The target is a VapC family toxin from a type II toxin-antitoxin system of Actinomycetes, possibly a single domain of it: MILPITVLAEACYLIDRFGGPIAEAQFLDSVRSEPTRQFRPVDLTDADLRRMSELVRQYADRRLGGTDASLVAVAERLGITTIATVNRRDFDNVRPRHVPAFTIVPS

The starting design is a 76-residue minibinder: SPGAVVISRDHIESFPKKIAAALRGDESAAKKELRELREKAKTDPSYRRLFDFNIALVKAFAKGHGDPDLLPRVLA

Structure prediction before any mutation:
């Protein structure tokens, strides 16, 4: 599971909101856990920020936000074709540069 | 690696709400979602990664609230 650093920050906010600060700390401990690196946080590069700016401008009519743009940029850079979202419509018309369309789970 | 998935904030917002309800005694939504993911995870590595992520969230909430029976309830 790939977590862009932007999504990790939002995960911390939402887990604290619904589960409290101890649940948030336990989640962060699970992100640190080895040996399998079940969850991989990913930093943004300068190239990712440039790509995010392009995506936000391209999809301004849909209000593609910076967090979702960071997800697209990281997926493009890492060659990842599958996105986990409950809001398929947020990504249905997003056209990544490395494949014709994302695969959405759950479908 | 097979089944590599990038996770969105919308997914992270959805499932923690269901875990919170399970802590209050209404595990129906979390149970349903985990059952559906587990079935698809048998043949799809991306669903296995999503299932495992959701299980880690349940474990974090269980430890945070001192509820060792939360995970059994949502997997029943």
């Amino acid at each position: 599971m790939i977590l862009p650093i932007t999504v990790l920050a939002e995960a911390c906010y939402l887990i604290d909101r619904f589960g409290g600060p101890i649940a948030e700390a336990q989640f962060l401990d699970s992100v640190r856990s080895e040996p399998t690196r079940q969850f991989r946080p990913v930093d943004l590069t300068d190239a990712d920020l440039r790509r995010m700016s392009e995506l936000v401008r391209q999809y301004a009519d849909r209000r593609l936000g910076g967090t979702d743009a960071s997800l697209v940029a990281v997926a493009e850079r890492l060659g990842i074709t599958t996105i986990a979202t409950v809001n398929r419509r947020d990504f249905d018309n997003v056209r990544p540069r490395h494949v014709p369309a994302f695969t959405i789970v759950p479908s | 690696s097979p089944g590599a998935v990038v996770i969105s904030r919308d997914h992270i917002e959805s499932f923690p709400k269901k875990i919170a309800a399970a802590l209050r005694g209404d595990e129906s939504a979390a149970k349903k979602e985990l059952r559906e993911l587990r079935e698809k995870a048998k043949t799809d590595p991306s669903y296995r990664r999503l299932f495992d992520f959701n299980i880690a969230l349940v474990k974090a909430f269980a430890k945070g609230h001192g509820d060792p029976d939360l995970l059994p309830r949502v997997l029943a």

The binder lays a short strand, residues 5 to 8, between target strands, making backbone hydrogen bonds to the target's Ile2, Thr82 and Ala84. Its first helix passes over target Glu10, Leu14 and Phe18. Its third helix covers a largely nonpolar stretch that includes target Val105, Met1, Phe39, Phe27 and Ile15. All structures and binding effects described here are computed, and none has been measured.

Trial 1 makes the substitution H11F, and the modelled interface improves. His11, in the binder's first helix, only grazes target Ala84, Thr85 and Val86, whereas phenylalanine settles against target Ala84 and Pro106. A larger, nonpolar ring probably suits these small hydrocarbon surfaces. This design becomes the template, the best so far, on which further trials are built and judged.

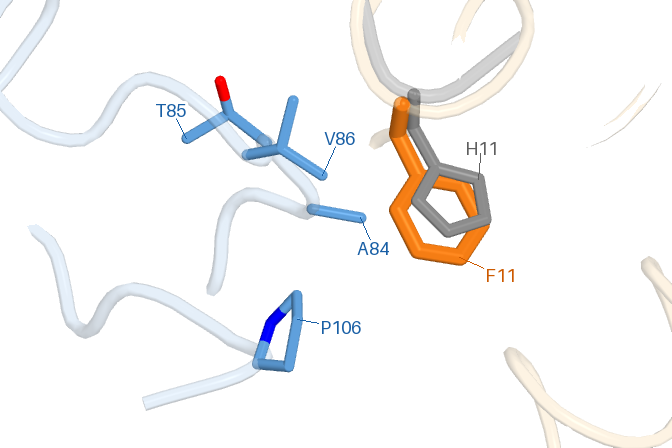
H11F beside target Ala84, Thr85, Val86 and Pro106, with the old side chain gray, the new one orange and target residues blue. Throughout, dashed lines are the polar contacts of just the one model drawn; the text counts only contacts that most of the models share.

In trial 2, R49P is predicted to weaken binding. Arg49 hardly reaches target Met1 and Arg37, and proline actually rests more firmly on Met1. But proline lacks the amide hydrogen that a helix needs, so it may distort the binder's third helix. The template is kept.

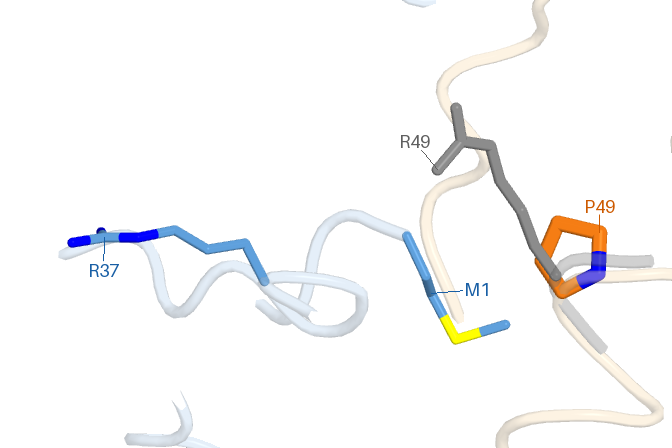
R49P with target Met1 and Arg37.

With L50N in trial 3, the modelled interface deteriorates sharply. Leu50, on the same helix, packs against target Val105, while asparagine merely brushes target Val86. The binder's strand also loses contact with target Leu3 and Ala84 through Ile7. A polar amide seems a poor replacement in this hydrophobic cluster.

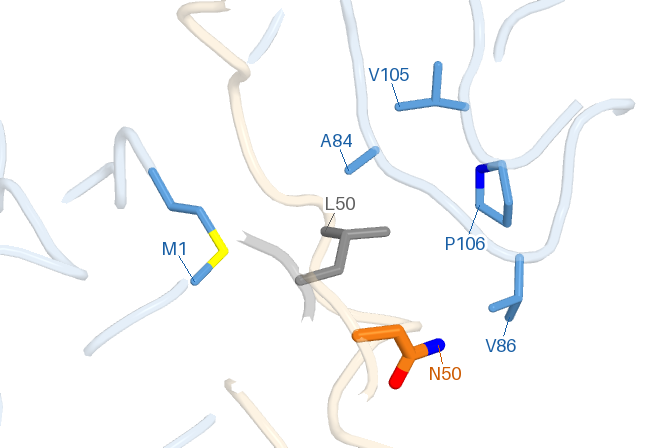
L50N among target Met1, Ala84, Val86, Val105 and Pro106.

Trial 4 combines V6I+E27L+H65N and is predicted to strengthen binding. On the binder's strand, Val6 sits in a pocket of target Ile2, Pro4, Leu71, Ala75 and Ile80. Isoleucine, one carbon larger, keeps these neighbours and adds target Val74 and Ile83. Binder position 27 has no lasting target contact with either side chain, and Asn65 retains the hydrogen bond that His65 made to the backbone of target Gly19. A fuller pocket is a plausible explanation, though the substitutions are not tested separately. All three enter the template.

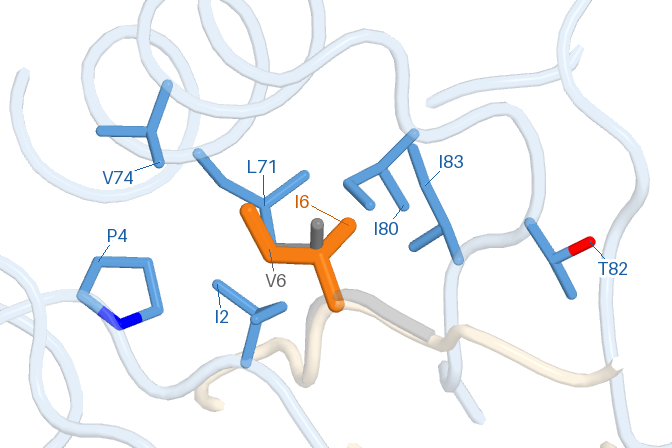
V6I in the pocket around target Ile2, Pro4, Leu71, Val74, Ile80 and Ile83.

Trial 5, I7T+S8A+A20R, is predicted to weaken binding greatly, and the binder can no longer be placed with confidence. In the template, Ile7 lies on target Met1 and Leu3, Ser8 hydrogen-bonds to target Ala84 and Thr85, and Ala20 touches target Phe18. The substitutions shrink a nonpolar side chain, remove a hydroxyl and put a bulky charge beside a ring. Any of these could matter, but there are no reliable new contacts to judge by.

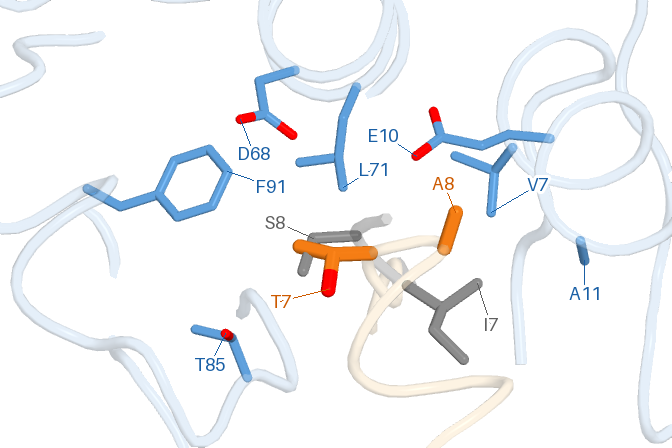
I7T and S8A near target Val7, Glu10, Leu71, Thr85 and Phe91.

K40R, in trial 6, leaves the modelled interface about as good as before. Lys40, in the binder's second helix, hydrogen-bonds to the backbone of target Ser107, which arginine only skims. That bond appears to count for little, and the template keeps lysine.

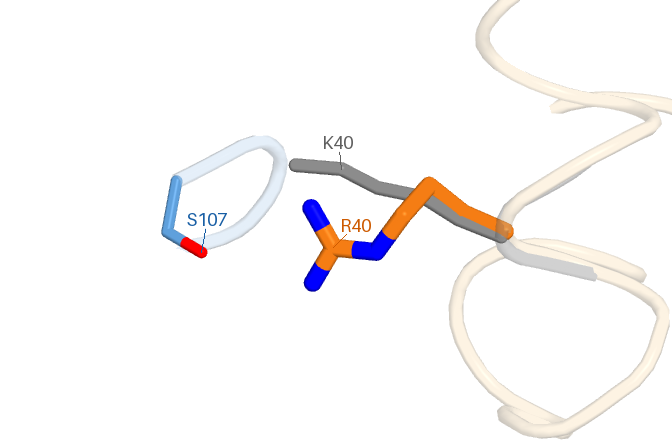
K40R next to target Ser107.

The substitutions in trial 7 are F11Q+E13Q+K63P, and the modelled interface deteriorates. Gln11 hydrogen-bonds to the backbone of target Thr85 and Val86 but gives up the ring's contact with Pro106. Gln13 stays on target Leu14 and adds a hydrogen bond to target Glu10, while Pro63 still touches target Gln26. The new bonds may not repay the lost nonpolar packing, or the proline may strain the third helix.

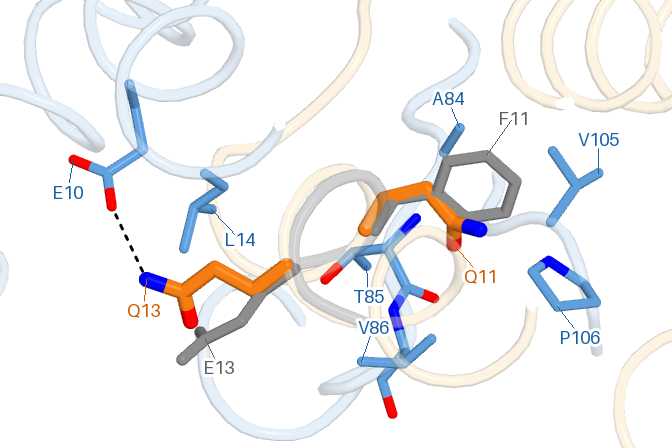
F11Q and E13Q with target Glu10, Leu14, Ala84, Thr85, Val86 and Pro106.

Trial 8 tests S46N, which is predicted to weaken binding. Ser46, in the binder's third helix, is only loosely in touch with target Thr82 and Val105, and asparagine with Thr82 alone. Nearby, binder Leu50 slips off target Ala84, but it does so with the neutral K40R too, so the contacts do not explain the result.

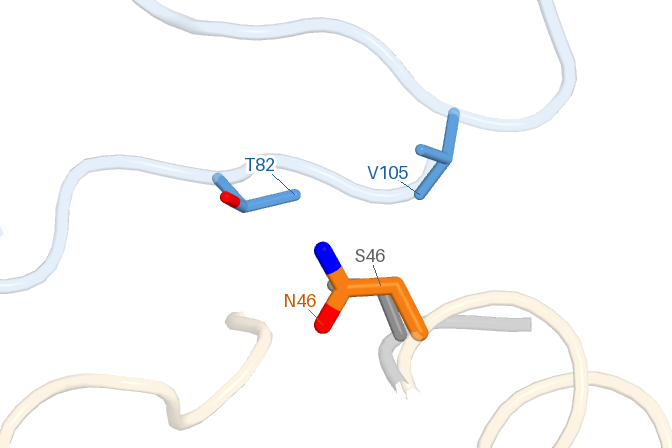
S46N near target Thr82 and Val105.

The modelled interface also deteriorates with F53Y in trial 9. The binder's Phe53 nestles among target Met1, Phe27 and Phe39, and tyrosine keeps the two rings but loses Met1. Its hydroxyl finds no hydrogen-bond partner on the target and is probably costly to bury here.

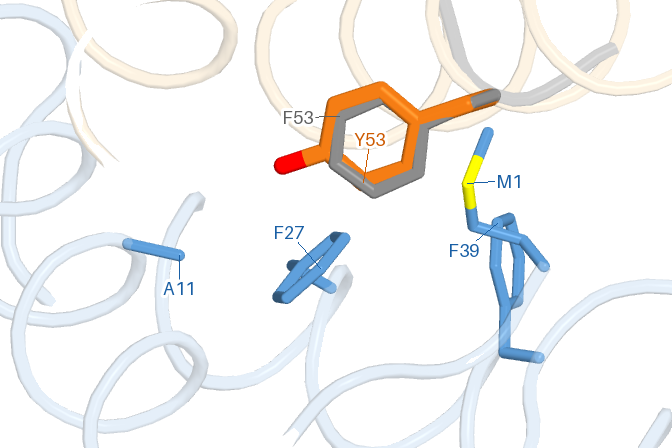
F53Y among target Met1, Ala11, Phe27 and Phe39.

Trial 10 puts proline at the same position, F53P, and is predicted to weaken binding severely. Pro53 touches target Met1 and Phe39 but not Phe27. Along the helix, binder Tyr47 leaves target Val105 and binder Ala56 leaves target Phe39, suggesting a disturbed helix as well as a missing ring.

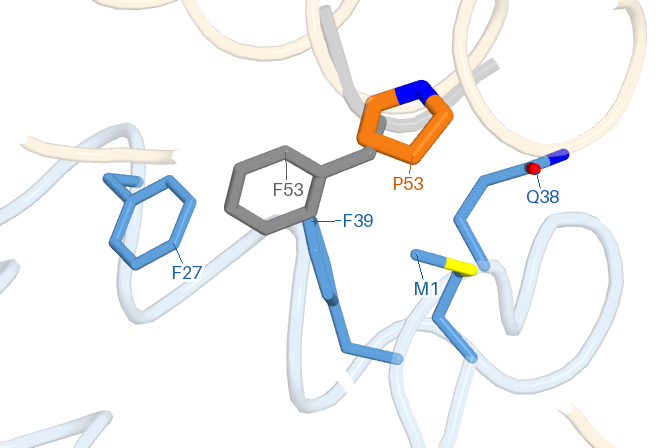
F53P with target Met1, Phe27, Gln38 and Phe39.

When trial 11 makes F11S alone, the modelled interface deteriorates. Serine hydrogen-bonds to the backbone of target Ala84 and Thr85, but the packing on Ala84 and Pro106 is gone. Together with the histidine and glutamine results, this suggests that nonpolar coverage is worth more here than hydrogen bonds, which water can also supply.

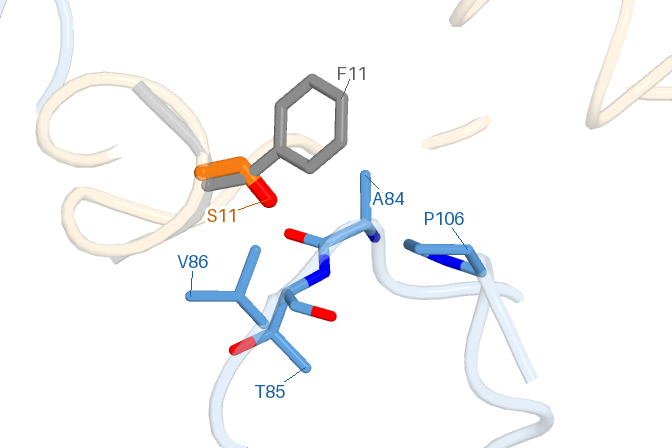
F11S beside target Ala84, Thr85, Val86 and Pro106.

Trial 12, I7T+D10E+Y47L, is predicted to weaken binding substantially. Thr7 preserves the strand pairing with target Ile2 but loses target Leu3. The binder's Asp10 is already close to target Asp90, and the longer glutamate approaches target Asp68 as well, which should add repulsion. Leu47 stays on target Val105 and Pro106 but cannot make tyrosine's hydrogen bonds to target Ser107. Both designs carrying I7T fare very poorly, although neither isolates it.

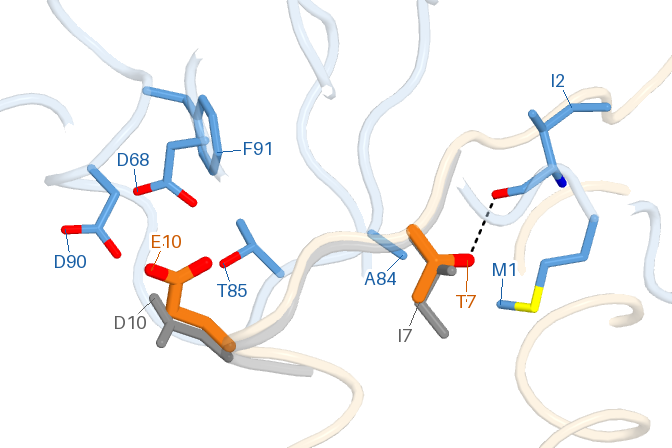
I7T and D10E with target Met1, Ile2, Asp68, Ala84, Thr85 and Asp90.

With A4Y+I6V+S14V in trial 13, the modelled interface deteriorates markedly. Tyr4, in the loop before the binder's strand, gains packing on target Ile2 and Ile80, and Val14 touches target Val86 as serine did. Val6 withdraws from target Val74 and Ile83. That emptier pocket may contribute, but valine served in earlier templates, so the other substitutions could share the cost.

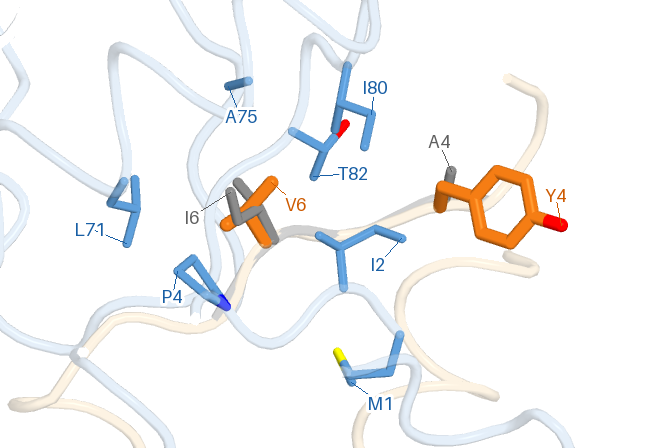
I6V and A4Y around target Ile2, Pro4, Leu71, Ala75 and Ile80.

Trial 14 introduces I6K+E13Q+R49Y and is predicted to weaken binding greatly. Lys6 hydrogen-bonds to the backbone of target Leu71 but loses target Pro4 and Ile83, and binder Ile7 no longer pairs with target Ile2. Gln13 remains on target Leu14, and Tyr49 gains packing on target Met1. A charge in the hydrophobic pocket is the likeliest cause, though it is not tested alone.

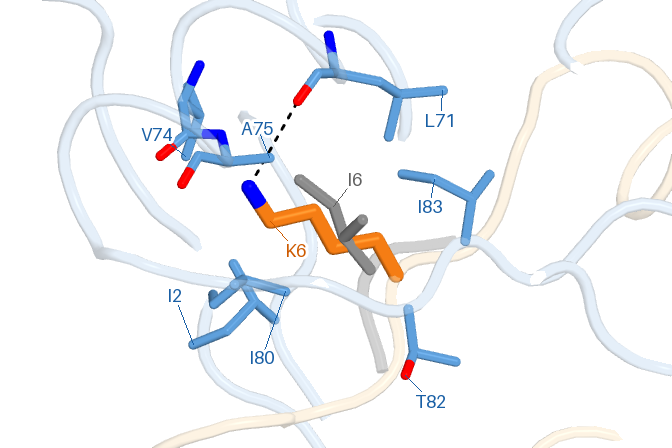
I6K among target Ile2, Leu71, Val74, Ala75, Ile80 and Ile83.

F61I, in trial 15, makes the modelled interface deteriorate steeply. From the binder's third helix, Phe61 spans target Ile15, Phe18, Gly19 and Ala23, whereas isoleucine reaches only the last two. Being hydrophobic is apparently not enough, and the ring's length and flat shape seem to matter.

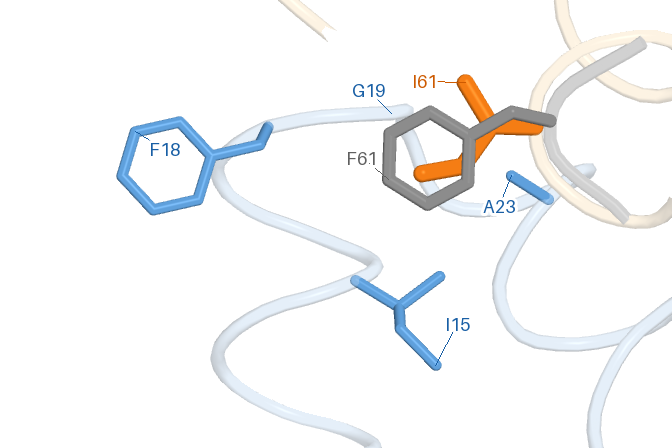
F61I against target Ile15, Phe18, Gly19 and Ala23.

In trial 16, E13Q+K40Q+A60P is predicted to weaken binding. Gln13 again hydrogen-bonds to target Glu10, and Gln40 lets go of target Ser107. Pro60 keeps alanine's contacts with target Gln26 and Phe27, but binder Phe53 loses target Phe27 and binder Phe61 loses target Ala23. This would fit a proline shifting the third helix, although the other substitutions cannot be excluded.

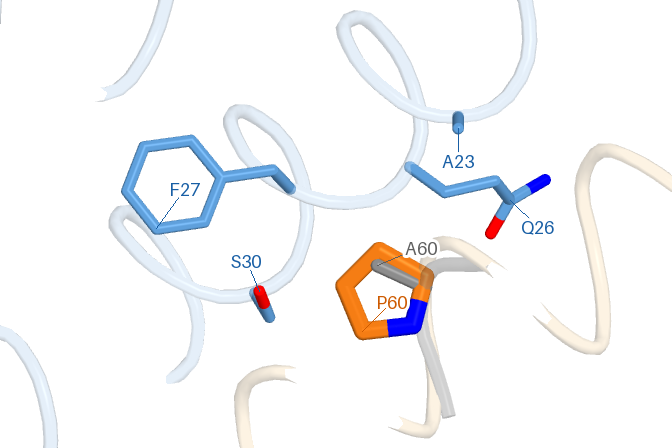
A60P with target Ala23, Gln26, Phe27 and Ser30.

Trial 17 makes P16V, and the modelled interface improves greatly. Both side chains lie on target Phe18, so the direct contact does not account for the gain. Valine restores an amide hydrogen within the binder's first helix and may let it sit better, and binder Asp10 now hydrogen-bonds to the backbone of target Val86. The substitution joins the template.

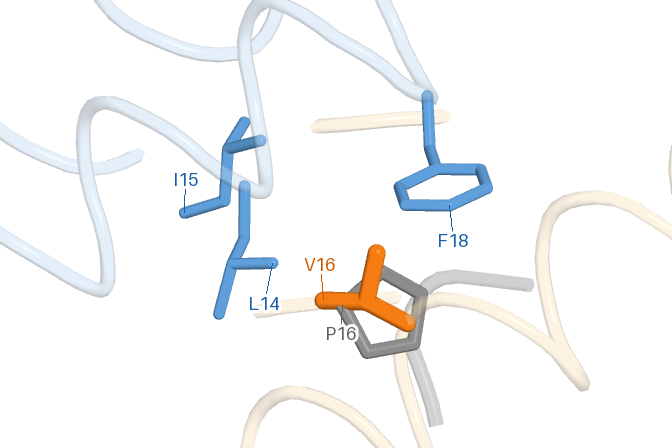
P16V beside target Leu14, Ile15 and Phe18.

The best design overall carries V6I+H11F+P16V+E27L+H65N. Its interface is confidently modelled, and it is predicted to bind much more strongly than the starting design: SPGAVIISRDFIESFVKKIAAALRGDLSAAKKELRELREKAKTDPSYRRLFDFNIALVKAFAKGNGDPDLLPRVLA

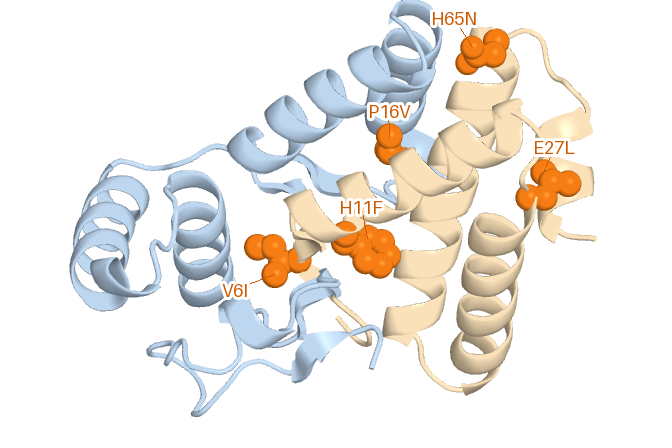
The final complex, with the target pale blue, the binder pale orange and side chains that differ from the start as orange spheres.

For this target, the predictions favor a paired strand supported by well-fitted nonpolar side chains on two helices. On the binder's strand, they favor isoleucine at 6 for the pocket around target Leu71 and Val74, with Ile7 and Ser8 retained, though this evidence comes from combined substitutions. Single substitutions support phenylalanine at binder position 11 against target Ala84 and Pro106, and valine over proline at 16 beside target Phe18. On the third helix, they support Leu50 against target Val105, Phe53 among target Met1, Phe27 and Phe39, and Phe61 over target Ile15 and Phe18.

The predictions disfavor polar or smaller side chains at binder positions 11, 50, 53 and 61, and prolines within the contacting helices. Less certainly, they argue against a charge at position 6 and a longer acidic side chain near target Asp68 and Asp90. An extra hydrogen bond should not be expected to make up for lost hydrophobic packing.